# Mutating an antibody Fv against a bacterial endonuclease

The target is an endonuclease, or possibly one domain of it, from the Bacteroidota/Chlorobiota group.

Target sequence: MAEKHYVYVLKSEVDGRLYKGMTQNLELRLSQHNGGKVKSTKGYMPWVLVYHEIFETRQEARLREKYLKSGAGREFLKDILAA

Starting Fv, numbered sequentially along each chain: VH: QVQLVQSGAEVKKPGSSVKVSCKASGGTFNRYAISWVRQAPGQGLEWMGWILPSNGRTNYAQKFQGRVIITADESSNTAYMELNSLKSEDTAVYYCAKTRNAASANAAYSHAFGLDIWGQGTMVTVSS VL: DIVLTQTPLSLPVSLGDQASISCRSSQSNEYLRGVNLMHWYLQKPGQSPKLLIYKTSKRASGVPDRFSGSGSGTDFTLKISRVEAEDLGVYFCSQGDLDGRLTFGAGTKLELK

Backbone model:
Amino acid sequence: MAEKHYVYVLKSEVDGRLYKGMTQNLELRLSQHNGGKVKSTKGYMPWVLVYHEIFETRQEARLREKYLKSGAGREFLKDILAA
Amino acid sequence: QVQLVQSGAEVKKPGSSVKVSCKASGGTFNRYAISWVRQAPGQGLEWMGWILPSNGRTNYAQKFQGRVIITADESSNTAYMELNSLKSEDTAVYYCAKTRNAASANAAYSHAFGLDIWGQGTMVTVSS
Amino acid sequence: DIVLTQTPLSLPVSLGDQASISCRSSQSNEYLRGVNLMHWYLQKPGQSPKLLIYKTSKRASGVPDRFSGSGSGTDFTLKISRVEAEDLGVYFCSQGDLDGRLTFGAGTKLELK
């Protein structure tokens, strides 16, 4: 079975801020964020998945995660989430 | 506006294969995904798989895994669906359809915003 | 795999009636409500399916405002405020999973009494 690497974007239902990350198990990672297990996100729970991409390699996913965390990536997400 | 034109009807014997083409015109072929959806006579819609023509990445429904091959040729703006080891229950109209928006080459289909343009359908009849 | 359950399977109407079609999804994870969006299609006799509603509530280009979509979580509804003859046919709901696989409901046939 080919491995899957998810790059994901969560939206806080508290204030609408975005969090960008990567994981091999998307539903488990969502549960961790919403169970208060992730220091950077526990203050703004609950978090809802709003976007994700799927990659075959960790290296591809890491590059995309870095892009989505950049200024250009922020503009990309603003456009796609408004659509 | 994009239009999708499919190849003509086919009659096949059990155990053989069929390859249906789907030619896109009137837009940029690499800006969306192509899904294949079939409909047996009097039945509902059944998703088979999709392709992202920009990079050739595919995803297949579990039911068709190992029997279906979806490809795309960007130079001709054409997608193809090949179904192998045909059985009588594969008798159906086969549609290609494009997504409204491909956010990126790796975006999950949950962001695909529905299938907004459909081909005319290709009847494939499998009989002995 | 997502299972979509449409009700009713057959909906007989008179022209001018309000019609309501339900689609219930097996995808119940509350944290996926931002991506668990429903799409609706109409297939008229002898035609390819046509997109009516995408992202649960947005009308596709050229779709009259008598069509509206709503819902969240697992329960989604398509409404037609006043049925016209051109609205007759089979309606399908559709949703995608986290791995990009799509599912269609079984369909609801809107037909004259």
């Amino acid at each position: 079975m080919a491995e899957k690497h998810y790059v994901y974007v969560l939206k806080s239902e508290v204030d609408g801020r975005l969090y960008k990350g990567m994981t091999q198990n998307l539903e488990l990672r969502l549960s961790q964020h919403n169970g208060g297990k992730v220091k950077s996100t526990k203050g703004y729970m609950p978090w809802v998945l709003v976007y994700h991409e799927i990659f075959e390699t960790r290296q591809e996913a890491r590059l995309r995660e870095k892009y989505l965390k950049s200024g250009a990536g922020r503009e990309f997400l603003k456009d796609i989430l408004a659509a | 506006q994009v239009q999708l034109v499919q190849s003509g009807a086919e009659v096949k014997k059990p155990g053989s294969s069929v390859k249906v083409s789907c030619k896109a015109s009137g837009g940029t072929f690499n800006r969306y995904a192509i899904s294949w959806v079939r409909q047996a006579p009097g039945q509902g819609l059944e998703w088979m798989g999709w392709i992202l023509p920009s990079n050739g990445r595919t995803n297949y429904a579990q039911k068709f895994q190992g029997r279906v091959i979806i490809t795309a040729d960007e130079s001709s703006n054409t997608a193809y669906m090949e179904l192998n080891s045909l059985k009588s229950e594969d008798t159906a109209v086969y549609y290609c359809a494009k997504t409204r928006n491909a956010a990126s080459a790796n975006a999950a289909y949950s962001h695909a915003f529905g299938l907004d343009i459909w081909g005319q359908g290709t009847m494939v009849t499998v009989s002995s | 795999d997502i299972v979509l359950t449409q009700t009713p399977l057959s909906l007989p109407v008179s022209l001018g009636d309000q019609a309501s079609i339900s689609c219930r999804s097996s995808q119940s994870n509350e944290y996926l409500r931002g991506v668990n969006l429903m799409h609706w299609y109409l297939q008229k006799p002898g035609q390819s399916p046509k997109l009516l509603i995408y992202k649960t509530s947005k009308r596709a280009s050229g779709v009259p405002d008598r069509f509206s979509g709503s819902g969240s979580g697992t329960d989604f509804t398509l409404k037609i405020s006043r049925v016209e003859a051109e609205d007759l046919g089979v309606y399908f709901c559709s949703q995608g999973d986290l791995d990009g696989r799509l599912t269609f409901g079984a369909g609801t046939k809107l037909e004259l009494k």

Every structure and every verdict on binding here comes from computation, not measurement.

## Heavy CDR3 and light CDR1

Q: How is predicted binding affected by heavy A103M, A107S and A108F together with light Y31M?

A: Negatively. Heavy Met103 only grazes target Ile80, where alanine packs, while heavy position 107 trades target Tyr51 for Glu53 and heavy Phe108 settles against target Ile54. Light Met31 keeps the tyrosine's partners and adds target Ser31. These contacts do not single out a cause.

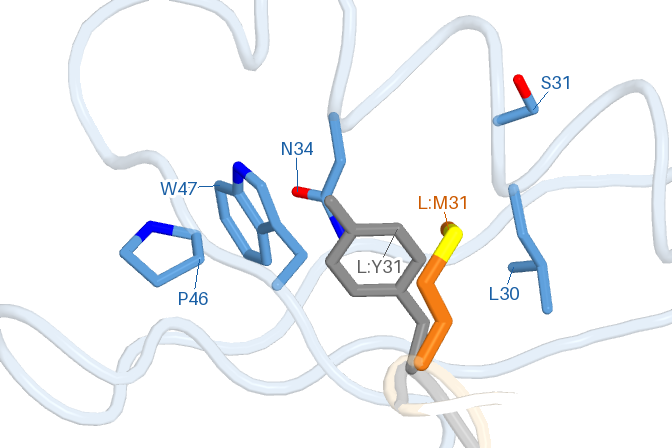
Light Y31M is shown with the old side chain gray, the new one orange, and target residues including Leu30, Ser31 and Asn34 blue. Here and below, any dashes link polar atoms that lie close in one sampled model; only those that persist from model to model count as bonds in the text.

Q: Is light L32Y predicted to be a help, a hindrance, or neither for binding the target?

A: A large hindrance. Leucine rests on target Leu49, whereas tyrosine lies against target Glu27 and Ser31. Light Tyr31 loses its backbone hydrogen bond with target Leu49, and light Asn29 its bond to target Glu27. The larger ring probably displaces the loop.

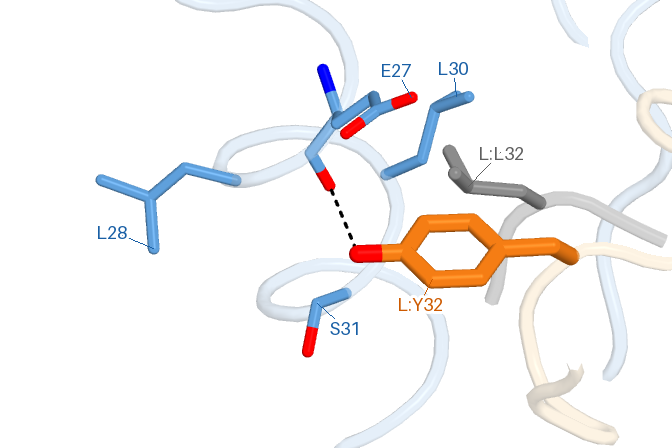
Light L32Y appears near target Glu27 and Ser31, with the old binder laid onto the new pose.

Q: Is the light N29Y design predicted to improve on the working design?

A: No, it is a step backward. Packing replaces the hydrogen bond to target Glu27. The backbone bond with target Leu49 passes from light Tyr31 to light Arg33, and light Leu32 and Val35 leave that leucine, suggesting that the loop slips along the target strand.

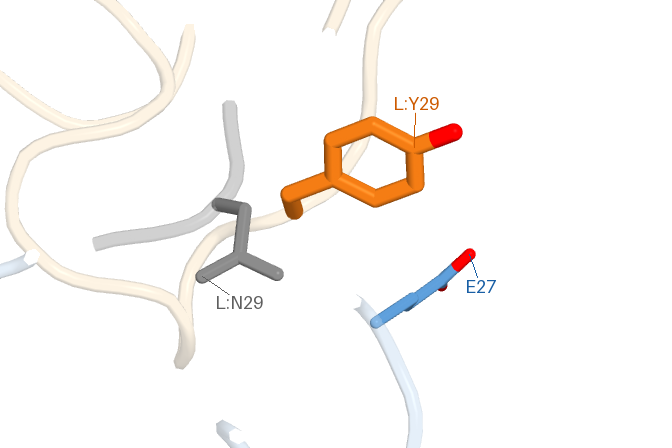
Light N29Y is shown beside target Glu27.

Q: Is the heavy H111T design expected to be a stronger binder than the working design?

A: No, about equivalent. Histidine lies against target Tyr51, while threonine finds no lasting partner, so that contact seems to contribute little. The mutation is not kept.

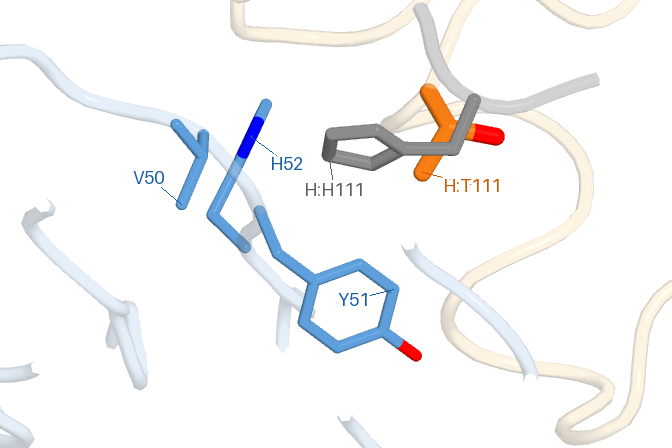
Heavy H111T is shown with target Val50, Tyr51 and His52.

Q: How is the computed favourability of binding affected by light R33N?

A: It goes down. Arginine forms a salt bridge with target Glu13 and leans on target Val48. The short, neutral asparagine loses the bridge and hardly reaches the valine, so charge and length may both matter.

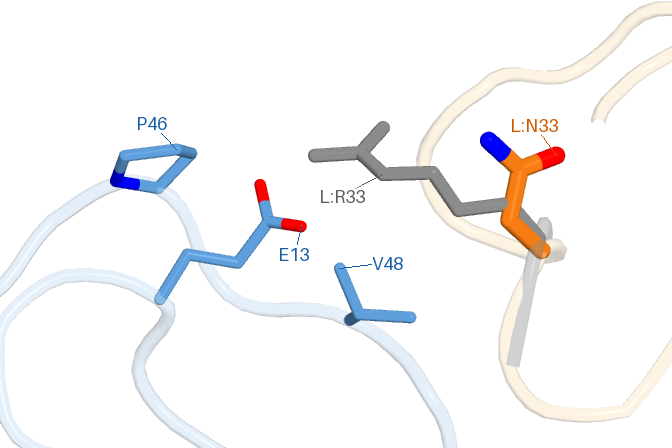
Light R33N is shown with target Glu13, Pro46 and Val48.

## Light CDR3 and the surrounding loops

Q: Do heavy N106I and light R33K, V35L and L98I make a weaker or stronger predicted partner for the target?

A: Much weaker, it appears. Light Lys33 preserves the salt bridge with target Glu13, but packing thins: heavy position 106 loses target Phe55, light 35 loses target Val50, and light 98 loses target Glu27. Light Leu32 also leaves target Leu49. Small changes of shape may add up, even when most look conservative.

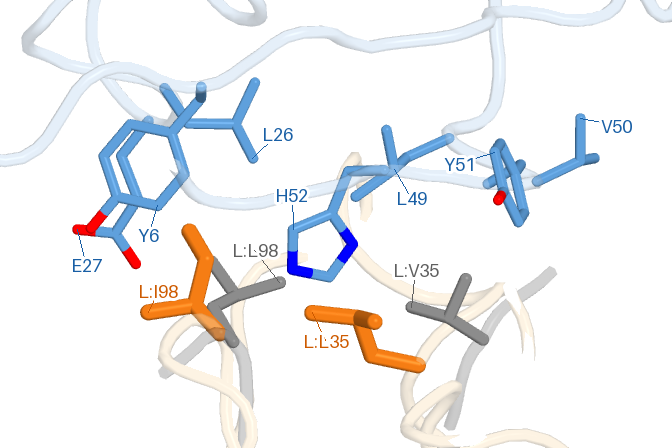
Light L98I and V35L are shown with target Leu26, Glu27, Leu49, Val50 and His52.

Q: How is modelled binding affected by light L98Y?

A: It isn't, really. Tyrosine retains leucine's packing on target Leu26 and Glu27 and its backbone bond to target His52. It adds packing on target Tyr6 and His52 and a hydrogen bond to Glu27. The site evidently has room for a ring, but the extra contacts bring no clear gain, and leucine stays.

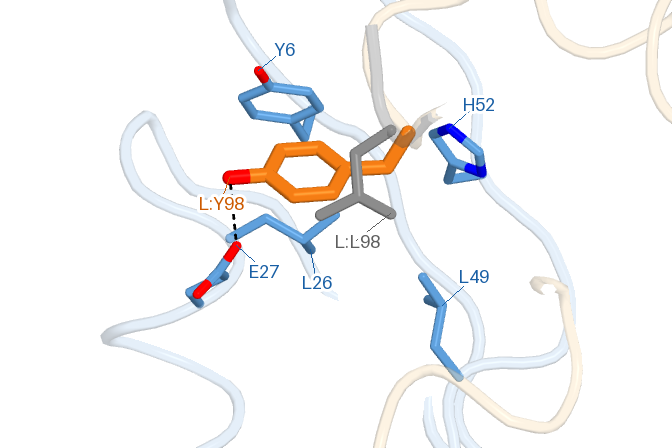
Light L98Y is shown among target Tyr6, Leu26, Glu27 and His52.

## The heavy loops and light CDR1

Q: What is the predicted verdict on heavy R57A, S110W and F113M with light N29A: help, hindrance, or neither?

A: A severe hindrance, and the Fv cannot be placed reliably. In the working design, heavy Arg57 hydrogen-bonds to the backbone of target Ile54, light Asn29 bonds to target Glu27, heavy Phe113 meets target Ile80, and heavy Ser110 skims target His52. Removing two polar side chains while adding a bulky tryptophan could be responsible.

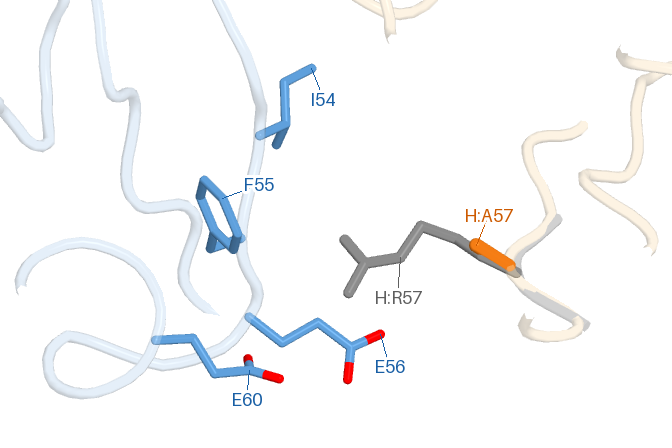
Heavy R57A appears near target Ile54 and Glu56, with the variant laid onto the earlier design's pose.

Q: Is a design with heavy S110P, H111Q and F113L plus light G34E predicted to be an improvement?

A: Yes, an improvement, and all four mutations enter the working design. Light Glu34 packs against target Val48 and Val50, where glycine has no side chain to offer. The three new heavy residues make little or no contact, giving up packing on target Tyr51 and Ile80. Light Leu32 gains target Leu30, while light Asn29 loses its bond to target Glu27. The glutamate is a plausible contributor, but it is not introduced alone.

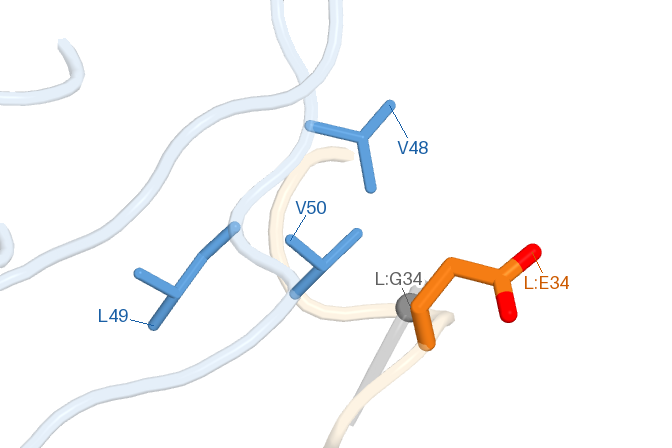
Light G34E is shown along target Val48, Leu49 and Val50.

## Along the target strand from Trp47 to Phe55

Q: With light Y31F, R33H, V35Y and L98V, is the Fv expected to bind more strongly than the working design?

A: No, far more weakly. The original residues hold target Leu30 and Asn34, Glu13, Leu49 and Val50, and Leu26 and Glu27, respectively. No dependable arrangement emerges once all four change, so there are no new contacts to compare.

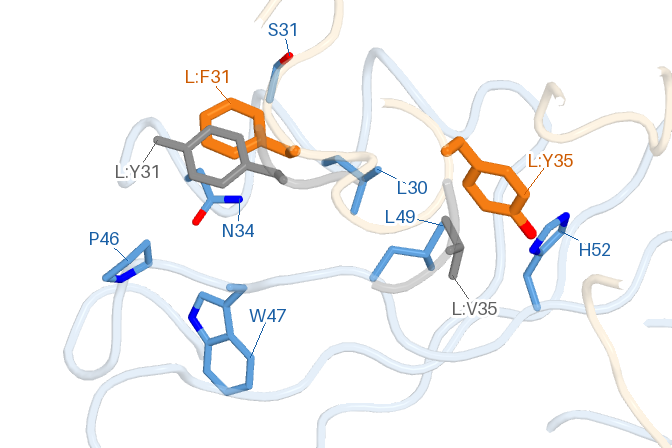
Light Y31F and V35Y are shown with target Leu30, Asn34, Leu49 and His52.

Q: How does the computed favourability of binding respond to heavy Y109D with light Y31R, R33T and L98F?

A: It drops sharply. Heavy Asp109 loses tyrosine's packing on target Glu53 and its bond to the target Ile54 backbone. Light Arg31 takes over the salt bridge to target Glu13 from light position 33, but abandons target Leu30 and Asn34. Light Phe98 keeps leucine's partners, while light Val35 leaves target Leu49 and Val50. Relocating the bridge apparently cannot offset the losses.

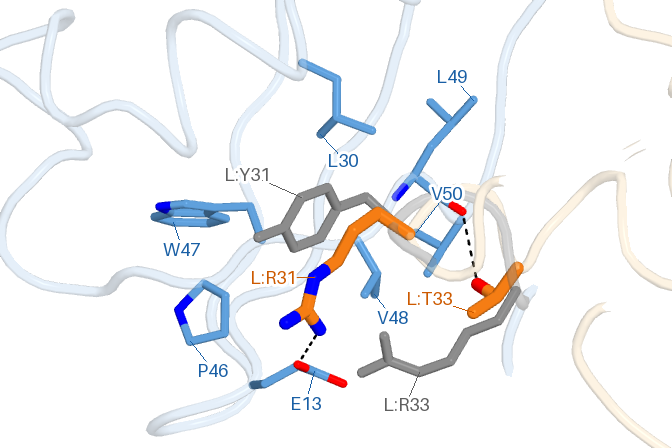
Light Y31R and R33T are shown with target Glu13, Leu30, Pro46, Val48 and Leu49.

Q: Is the light E34I design a weaker or stronger predicted partner for the target?

A: Far weaker, it appears. Isoleucine sits on target Leu49 instead of Val48 and Val50, and light Val35 loses target Val50 too. Although these neighbours are hydrophobic, a stiff, branched side chain may fit worse than glutamate's flexible stem and polar tip.

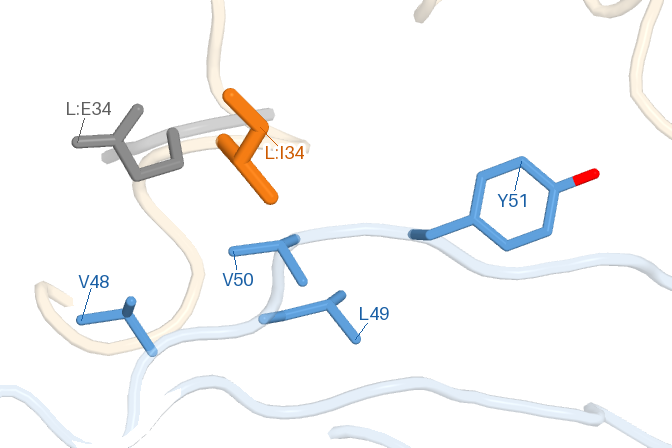
Light E34I is shown beside target Val48, Leu49, Val50 and Tyr51.

Q: How is predicted binding affected by heavy Y109F with light R33N, E34Q and L98F?

A: Very negatively, with no trustworthy placement on the target. Light R33N removes the charge that pairs with target Glu13 and is already unfavourable alone. Heavy Y109F removes the hydroxyl that presumably bonds to target Ile54. The effects of light Gln34 and Phe98 cannot be separated out.

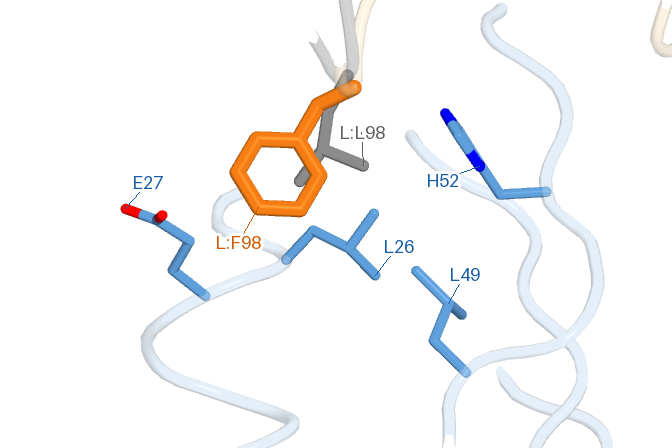
Light L98F is shown with target Leu26, Glu27, Leu49 and His52.

Q: Is light Y31I expected to help binding, hinder it, or do neither?

A: It hinders greatly. Isoleucine keeps target Leu30 and the backbone bond with target Leu49, but exchanges target Asn34 for Trp47 and Val48. Light Leu32 loses target Leu30, and light Leu98 loses target Glu27. Tyrosine's reach may help seat the light chain against this helix.

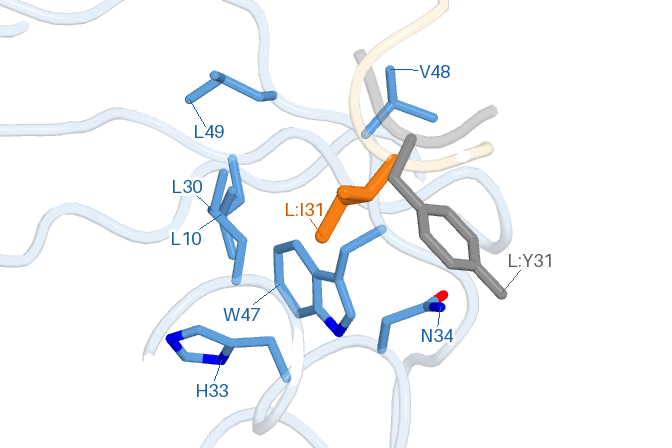
Light Y31I is shown among target Leu30, Asn34, Trp47, Val48 and Leu49.

## Around target Lys4, Tyr6 and the neighbouring strand

Q: Is the light D99Y design predicted to improve on the working design?

A: Yes, and the mutation is carried forward. Aspartate's salt bridge with target Lys4 goes, but tyrosine packs against target Lys4, Tyr6 and Ile54 and still hydrogen-bonds to Tyr6. The pose shifts: heavy Ala102 and Ser104 gain backbone hydrogen bonds to target Tyr51 and Glu53, respectively, while light CDR1 sheds some packing. The benefit may come from both the ring and the reseating.

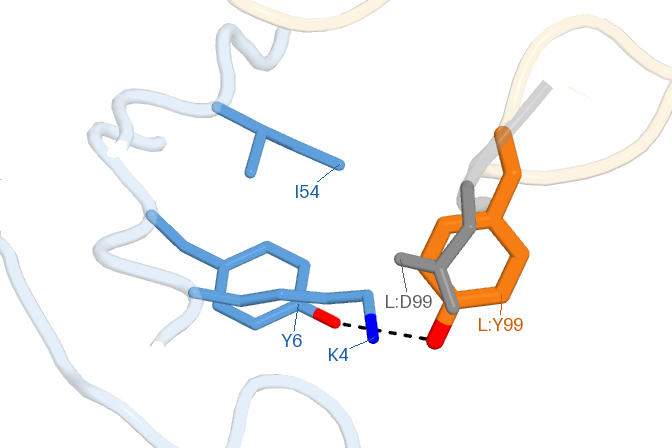
Light D99Y is shown with target Lys4, Tyr6 and Ile54.

Q: Do heavy Y109V and light Y31F, R33G and E34L give a stronger predicted binder than the working design?

A: No, a much weaker one, whose position on the target is uncertain. In the working design, light Glu34 now hydrogen-bonds to target His52 and its backbone, which a leucine side chain cannot do. Glycine cannot replace light Arg33's salt bridge, valine may fall short of heavy Tyr109's target partners Lys4 and Ile54, and light Phe31 lacks the hydroxyl. Any of these could contribute.

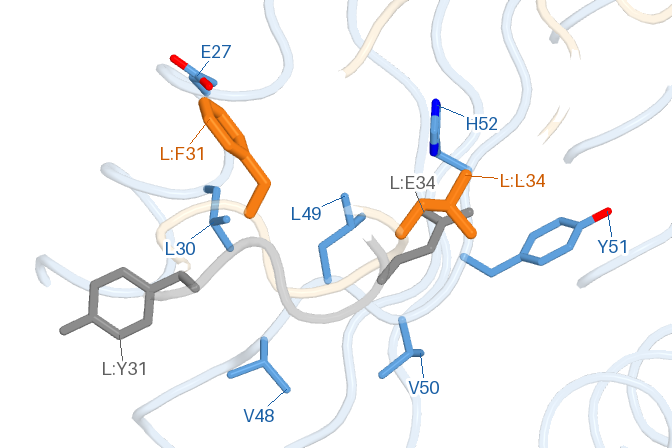
Light E34L and Y31F appear near target Leu30, Leu49, Val50 and His52, with the variant laid onto the earlier design's pose.

## The whole interface

The best design overall carries heavy S110P, H111Q and F113L with light G34E and D99Y. It is predicted to bind better than the start, with a confidently modelled interface.

Final sequence: VH: QVQLVQSGAEVKKPGSSVKVSCKASGGTFNRYAISWVRQAPGQGLEWMGWILPSNGRTNYAQKFQGRVIITADESSNTAYMELNSLKSEDTAVYYCAKTRNAASANAAYPQALGLDIWGQGTMVTVSS VL: DIVLTQTPLSLPVSLGDQASISCRSSQSNEYLREVNLMHWYLQKPGQSPKLLIYKTSKRASGVPDRFSGSGSGTDFTLKISRVEAEDLGVYFCSQGDLYGRLTFGAGTKLELK

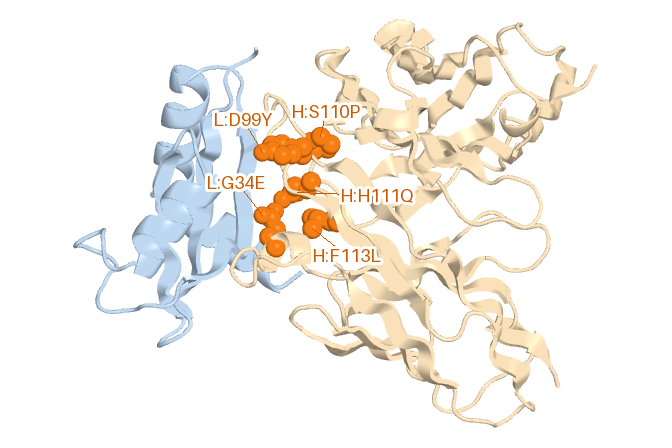
The final complex shows the target in pale blue, the binder in pale orange, and side chains that differ from the start as orange spheres.

The predictions favor a binder that follows the target strand from Val48 to Phe55, making backbone hydrogen bonds from light CDR1 at one end and heavy CDR3 at the other. On the light chain, they favor tyrosine at 31 against target Leu30 and Asn34, leucine at 32 on target Leu49, a long positive side chain at 33 for target Glu13, and glutamate at 34 by target Val50 and His52. Light 98 accepts leucine or tyrosine against target Leu26, and light 99 does better with tyrosine than with a salt-bridging aspartate.

On the heavy chain, the final model places small residues at 102 to 104 along target Tyr51 and Glu53, Tyr109 on target Lys4 and Ile54, and Arg57 opposite target Glu56, although no single mutation tests these. Heavy His111 appears dispensable.

The predictions argue against tyrosine at light 29 or 32, isoleucine at light 31 or 34, and a short neutral residue at light 33. Preserving the seating of light CDR1 appears to matter more than simply adding contacts.